How can a binder cover a patch of oily and aromatic side chains while also satisfying the charged and polar groups around it? That is the problem at this site on a bacterial 8-oxo-dGTP diphosphatase, and the binder here is a nanobody. All structures and binding outcomes are computational estimates, and none has been measured.

Target: MIYKKIPKDFSPKFQVVSCYLEYQGTLLFLHRPEHKSQGGKWGMPAGKVEAGETTEEALVREIKEEAGVEINKNKLHYLDKIAVRHSEYDFIYHMYKIELNEIPKIKINPAEHQDYKWATPQDALSLDLVTDLDECIKMYH

Starting nanobody: EVQLVESGGGLVQAGESLRLSCAASGSTGRIYEMGWYRQPPGKQREGVAAILFMGITVYAESVKGRFAISKANAKNTVYLQMNSLRPEDTAVYYCKVETSSGVYWGQGTQVTVSS

Modelled complex:
Amino acid sequence: MIYKKIPKDFSPKFQVVSCYLEYQGTLLFLHRPEHKSQGGKWGMPAGKVEAGETTEEALVREIKEEAGVEINKNKLHYLDKIAVRHSEYDFIYHMYKIELNEIPKIKINPAEHQDYKWATPQDALSLDLVTDLDECIKMYH
Amino acid sequence: EVQLVESGGGLVQAGESLRLSCAASGSTGRIYEMGWYRQPPGKQREGVAAILFMGITVYAESVKGRFAISKANAKNTVYLQMNSLRPEDTAVYYCKVETSSGVYWGQGTQVTVSS
Repeated sequence: MIYKKIPKDFSPKFQVVSCYLEYQGTLLFLHRPEHKSQGGKWGMPAGKVEAGETTEEALVREIKEEAGVEINKNKLHYLDKIAVRHSEYDFIYHMYKIELNEIPKIKINPAEHQDYKWATPQDALSLDLVTDLDECIKMYH
Repeated sequence: EVQLVESGGGLVQAGESLRLSCAASGSTGRIYEMGWYRQPPGKQREGVAAILFMGITVYAESVKGRFAISKANAKNTVYLQMNSLRPEDTAVYYCKVETSSGVYWGQGTQVTVSS
């Protein structure tokens, strides 16, 4: 069960953060390695929030780990959150955006991803995207 | 209005592999979750693996590293690759699909792992 408004009794097991890195109308996409779930599909920088981290701290860490980019957490723009209720695996999925003034030098971590691409929201809809990302792009871009 | 067709079960020996599939057809609407549950003999149904929002995968602790869930979006089909099977994995395996129109369950497929 997916909720845009969080239920009162919701007790998530974990949190996931994701971020649209935007440069001059394009967004950063990362190409998942073939051997992982949804392998070979394109997604956003994202990951689980670790113990002791805020959601913004987790994003700074994940973006650095996955794309080699350092961002200022104070420039993160919160877009929305989705509550996902599954019997044993309830979680919150947080969506952020950051607008970059300069195109960053991307350094892919090959343990996490195999490639990257900058694409407009429109062009991105032609990529083989991870589940639900096409709908999220349409909603927020 | 949604029909689920499960396949891939059977009898295998410990250490072997099986691959389950579940195809969803009919008026699915928006699919929020596709996953697998199992019911061991004389026990309650328990979660095994699921693909959730944005493709987030979750696994029961007892199957992590041995089982892998995947989805073929164009076919509305979810797969469960079960490697290094153990006798304790013996159960009826059920596909579950949660959509905007409701929650649907497959009829179950028997997996039996002999020692």

Numbering runs sequentially along each chain. Every swap is in the binder, and each variant is built from and compared with the best design so far.

## Positions 52 and 56

Would Leu52 to Arg with Ile56 to Asp hurt the predicted grip? Yes, severely. In CDR2, Leu52 rests against the target's Val84, His86 and Phe91, and Ile56 against its Phe14, Val16, Phe91 and Tyr93. The variant has no reliable pose, probably because burying charges on this oily surface is costly.

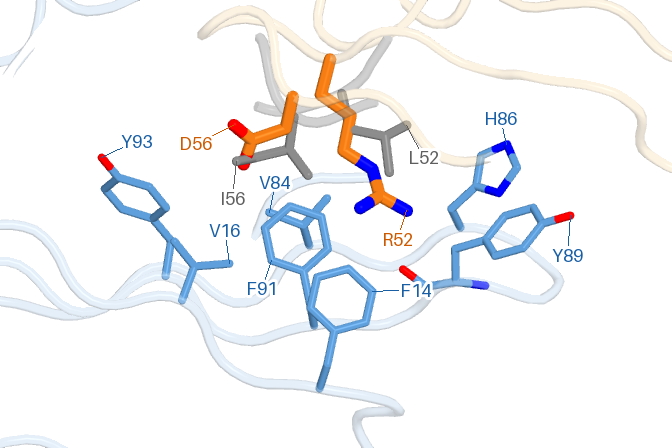
Leu52 to Arg and Ile56 to Asp are overlaid on the earlier pose near target Val84, Phe91 and Tyr93, with old side chains gray, new ones orange and target residues blue. The close-ups each come from a single predicted structure, whose polar contacts are dashed; the description keeps to bonds found in a majority of the models.

## Positions 50 and 55

Could you tell me whether Ala50 to Trp with Gly55 to Met improves predicted affinity? No, it drops. Ala50 touches the target's His86, while Gly55 grazes its Gln38 and Thr131. Either larger side chain may crowd the interface, though no dependable pose emerges to show this.

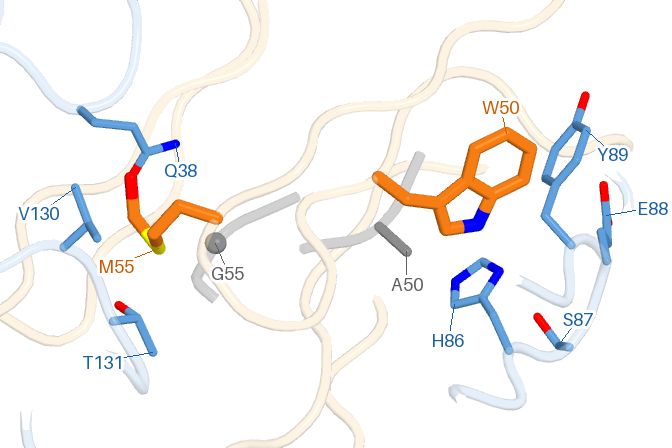
Ala50 to Trp and Gly55 to Met appear with target Gln38, His86 and Thr131.

## Positions 29 and 52

What is the verdict on Gly29 to Ser with Leu52 to Pro: help, hindrance or neither? A predicted hindrance. Gly29, in CDR1, has no lasting contact, but proline would remove Leu52's hydrophobic reach and could distort CDR2. The variant's placement is uncertain.

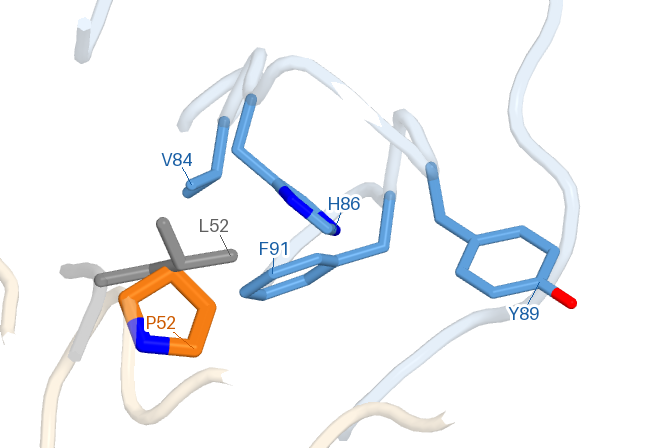
Leu52 to Pro appears with target Val84, His86 and Phe91.

## Positions 31 and 58

Would Ile31 to Arg with Val58 to Ser hurt binding? Yes, it is expected to weaken. Ile31 only brushes the target's Asp132, while Val58 lies against its Phe14 and Tyr89. No convincing pose results, perhaps because serine covers those rings poorly or arginine unsettles CDR1.

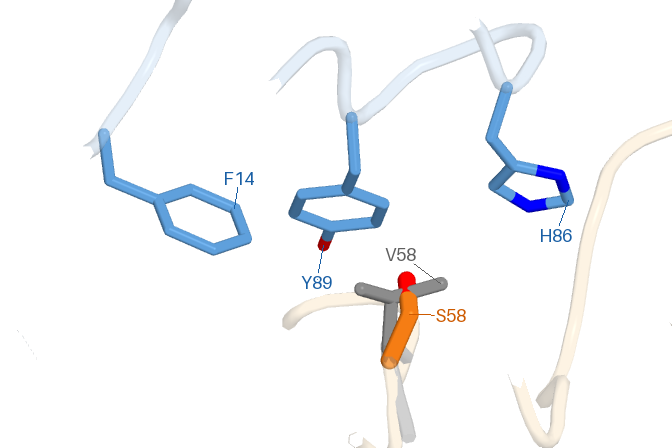
Val58 to Ser appears with target Phe14, His86 and Tyr89.

## Positions 30 and 33

Does Arg30 to Thr with Glu33 to Leu improve affinity? No, computed affinity falls. Arg30 forms salt bridges with the target's Asp132 and Glu135, and Glu33 hydrogen-bonds to its His86. The replacements offer neither the charge nor that bond, which may explain the unresolved pose.

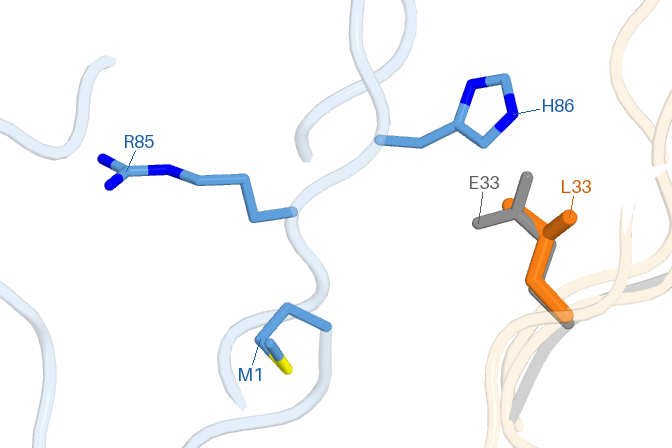
Glu33 to Leu is overlaid on the earlier pose beside target Met1, Arg85 and His86.

## Positions 30 and 32

Is Arg30 to Gln with Tyr32 to His a help, a hindrance or neither? Neither, really, in the prediction. Gln30 gives up the salt bridges but leans on the target's Glu135. His32 loses tyrosine's contact with target Ile2 and only skims Thr131 and Asp132. A new backbone hydrogen bond between binder Met54 and target Thr131 may compensate.

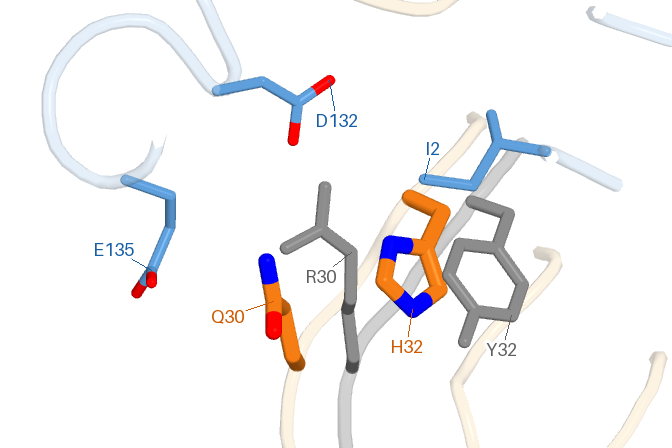
Arg30 to Gln and Tyr32 to His appear with target Ile2, Asp132 and Glu135.

## Positions 30 and 53

Would Arg30 to Asn with Phe53 to Gln loosen the modelled grip? Yes, greatly. Phe53 nestles among the target's Ile2, Ile82, Val84, Tyr93, Asp132 and Cys136. The variant finds no credible pose. Since Arg30's charge was just lost without net harm, removing the ring is the likelier cause.

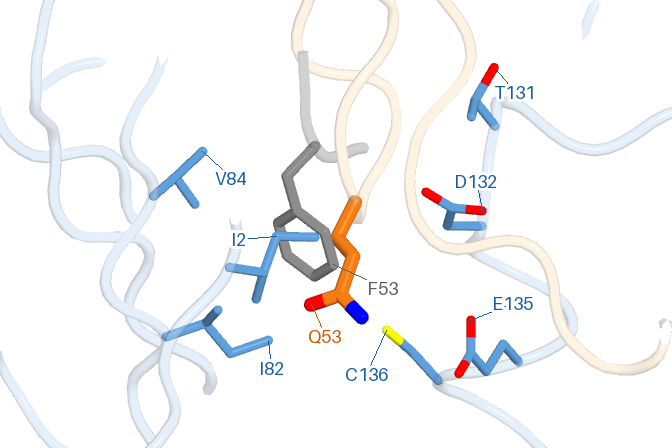
Phe53 to Gln appears with target Ile2, Ile82, Val84 and Cys136.

## Positions 52 and 59

Can you say whether Leu52 to Glu with Tyr59 to Arg improves affinity? It does not; predicted affinity drops. Tyr59 hardly reaches the target's Tyr89, so a charge beside its Val84 and Phe91 seems the bigger problem. The pose is too uncertain to confirm this.

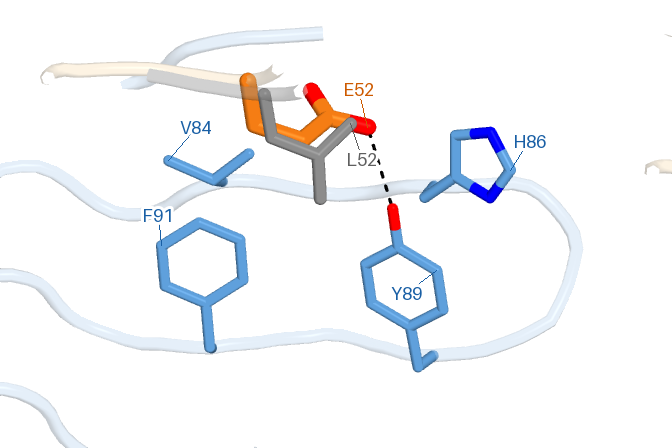
Leu52 to Glu appears with target Val84, His86 and Phe91.

## Positions 29 and 98

What is your verdict on Gly29 to Ser with Glu98 to Pro? A large predicted help, and both swaps carry forward. Neither new residue makes a steady contact, and CDR3 loses Glu98's packing and hydrogen bond with the target's Met1. Binder Val58 also leaves target Phe14. However, binder Arg30 now presses against target Glu135, while binder Tyr32 hydrogen-bonds to it and touches Asp132. The benefit may come indirectly, through loop shape.

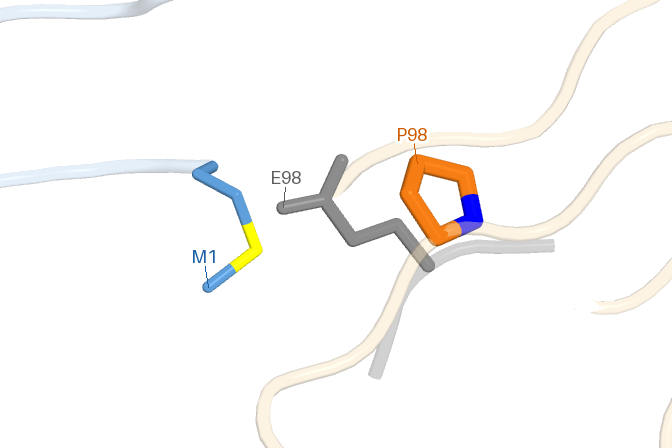
Glu98 to Pro appears with target Met1.

## Positions 53 and 56

Would Phe53 to Tyr with Ile56 to Leu hurt binding? Yes, it is predicted to weaken sharply. Tyrosine adds a hydroxyl among the target's Ile2, Ile82 and Val84, and leucine branches differently against its Phe14, Val16 and Phe91. Without a trustworthy pose, this variant alone cannot separate their effects.

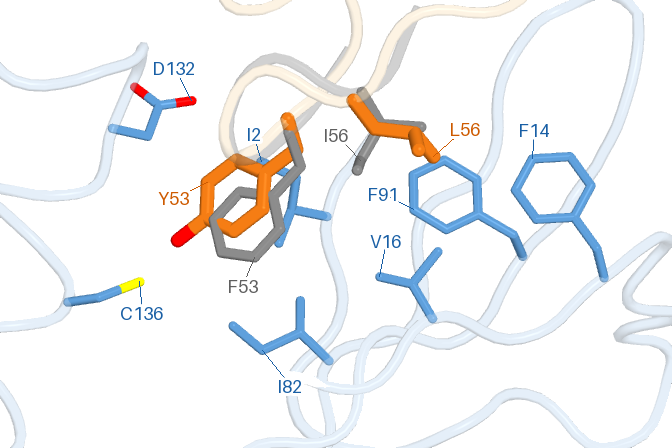
Phe53 to Tyr and Ile56 to Leu appear with target Ile2, Phe14, Ile82 and Phe91.

## Positions 33 and 56

Might Glu33 to Asp with Ile56 to Pro improve affinity? No, computed affinity plunges. Glu33 now hydrogen-bonds to the target's His86 and Met1 backbone, which shorter aspartate may not reach. Proline could bend CDR2 and uncover target Phe91. No settled pose emerges.

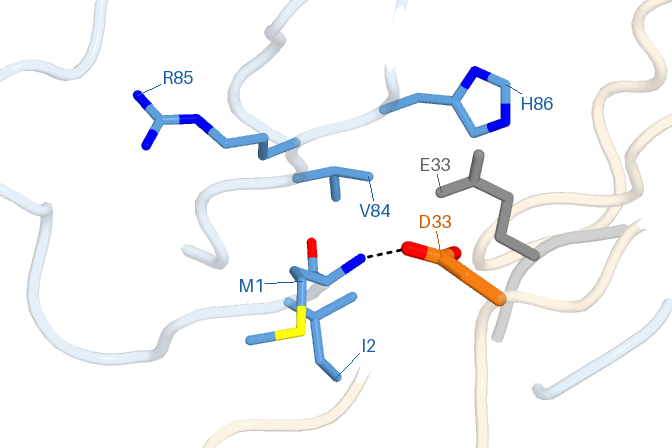
Glu33 to Asp appears with target Met1 and His86.

## Positions 32 and 99

Does Tyr32 to Arg with Thr99 to Leu help, hinder or do neither? It hinders predicted binding. Arg32 gains salt bridges to the target's Asp132 and Glu135 but loses tyrosine's packing on Ile2, and Leu99 loses threonine's faint touch on Met1. Binder Val58 regains target Phe14, but Arg30 lets go of target Glu135, and Glu33 loses its bond to target His86. The new salt bridges apparently displace useful contacts.

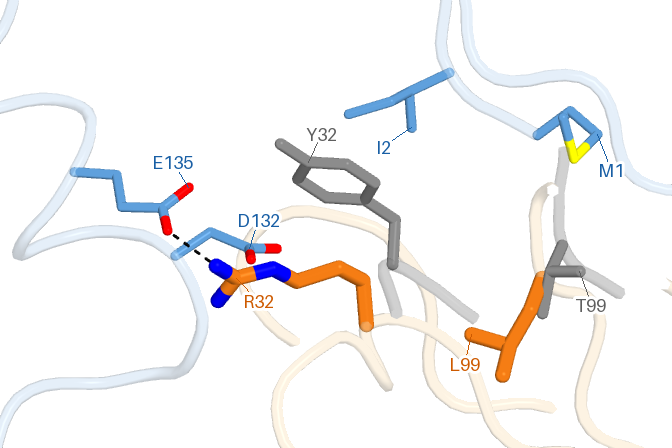
Tyr32 to Arg and Thr99 to Leu appear with target Met1, Ile2, Asp132 and Glu135.

## Positions 53 and 58

Would Phe53 to Tyr with Val58 to Tyr hurt the grip? No, it is predicted to improve, and both swaps stay. Tyr53 keeps phenylalanine's contacts except target Cys136, which binder Met54 picks up. Tyr58 reaches the target's His86 as well as Tyr89, and binder Thr57 gains a backbone hydrogen bond to Tyr89. Tyrosine can evidently fit at 53, casting suspicion on the earlier Ile56 to Leu.

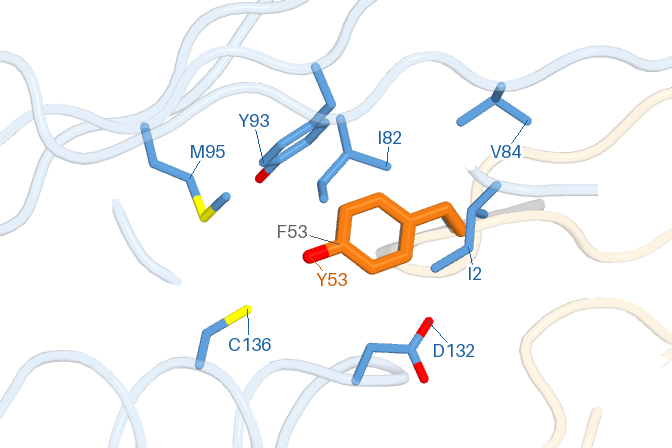
Phe53 to Tyr appears with target Ile2, Val84, Tyr93 and Cys136.

## Positions 32 and 55

Could you tell me whether Tyr32 to Pro with Gly55 to Asn raises affinity? No, modelled affinity falls steeply. Proline cannot reproduce Tyr32's packing on the target's Ile2, Asp132 and Glu135, or its hydrogen bond to Glu135. Asparagine may crowd the target's Ser37, Gln38 and Thr131, which glycine just skirts. The pose is unreliable.

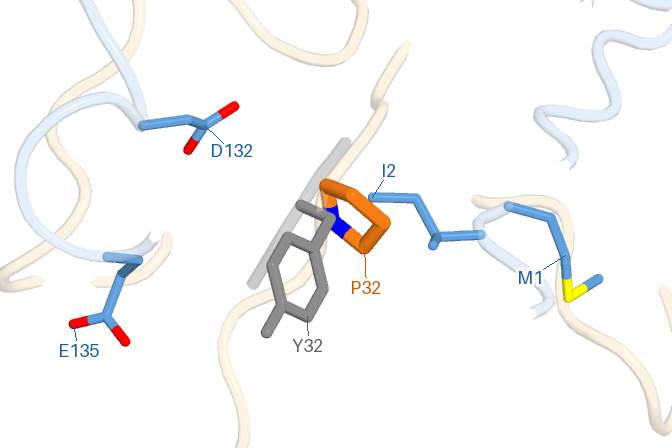
Tyr32 to Pro appears with target Ile2, Asp132 and Glu135.

## Positions 53 and 54

How would you judge Tyr53 to Phe with Met54 to Asn? A major predicted hindrance. Met54 lies against the target's Tyr93, Asp132, Leu133 and Cys136, with its backbone hydrogen-bonded to Gln38 and Asp132. No clear pose forms. Phenylalanine served earlier at 53, so short, polar asparagine is the likelier cause.

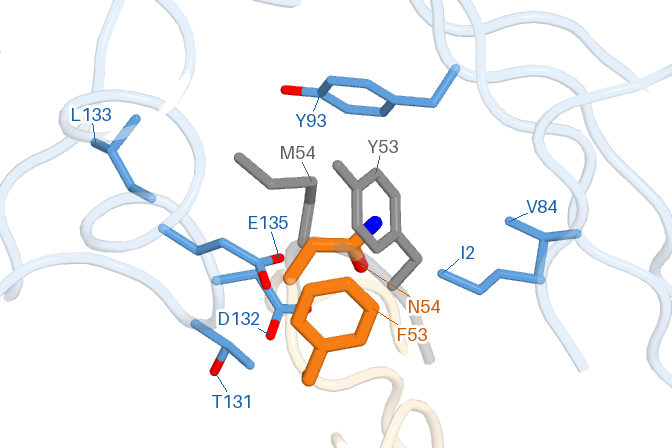
Tyr53 to Phe and Met54 to Asn are overlaid on the earlier pose near target Tyr93, Asp132 and Leu133.

## Positions 51 and 57

Would Ile51 to Asn with Thr57 to Glu weaken binding? No, it is expected to strengthen, and both swaps are kept. Asn51 lightly touches the target's Thr131, where isoleucine had no steady contact. Glu57 retains the backbone bond to target Tyr89 and adds contact with Ser37. Polar side chains plausibly suit this rim, though neither swap is tested alone.

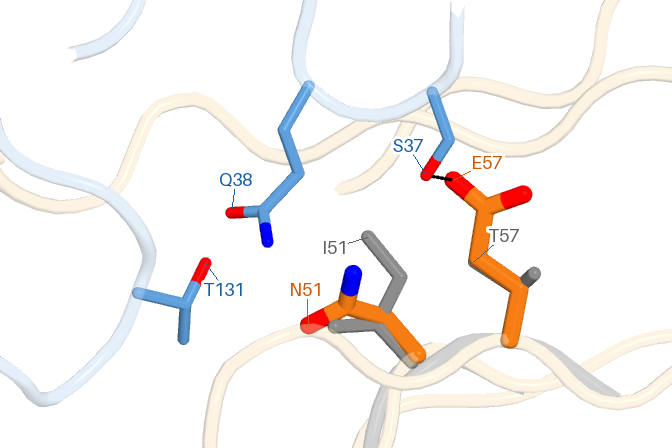
Ile51 to Asn and Thr57 to Glu appear with target Ser37, Gln38 and Thr131.

## What this target wants

The best design overall carries Ser29, Asn51, Tyr53, Glu57, Tyr58 and Pro98. Its modelled interface is confident, and its predicted binding is far better than at the start.

Final nanobody: EVQLVESGGGLVQAGESLRLSCAASGSTSRIYEMGWYRQPPGKQREGVAANLYMGIEYYAESVKGRFAISKANAKNTVYLQMNSLRPEDTAVYYCKVPTSSGVYWGQGTQVTVSS

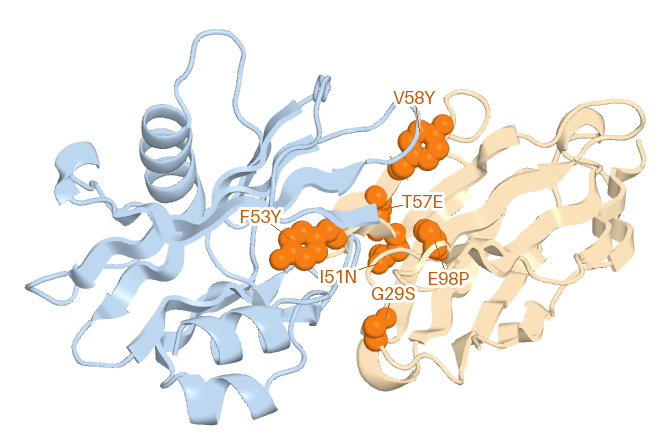
The final complex shows the target in pale blue, the binder in pale orange and the changed side chains as orange spheres.

The predictions favor a hydrophobic CDR2 core: leucine at 52, an aromatic ring at 53, methionine at 54 and isoleucine at 56. Together these cover the target's Phe14, Val16, Ile82, Val84, Phe91, Tyr93 and Leu133. Around that core they favor tyrosine at 58 against target His86 and Tyr89, polar residues at 51 and 57, and Ser29 paired with Pro98.

In CDR1, the favored arrangement has Arg30 and Tyr32 facing the target's acidic stretch from Asp132 to Glu135, and Glu33 bonded to its Met1 backbone. Arg30 with Tyr32 appears more replaceable than the core.

The predictions discourage charged or small polar side chains in that core, proline at 32, 52 or 56, and extra bulk at 50 or 55. Because the swaps come in pairs, each single-position preference remains an inference.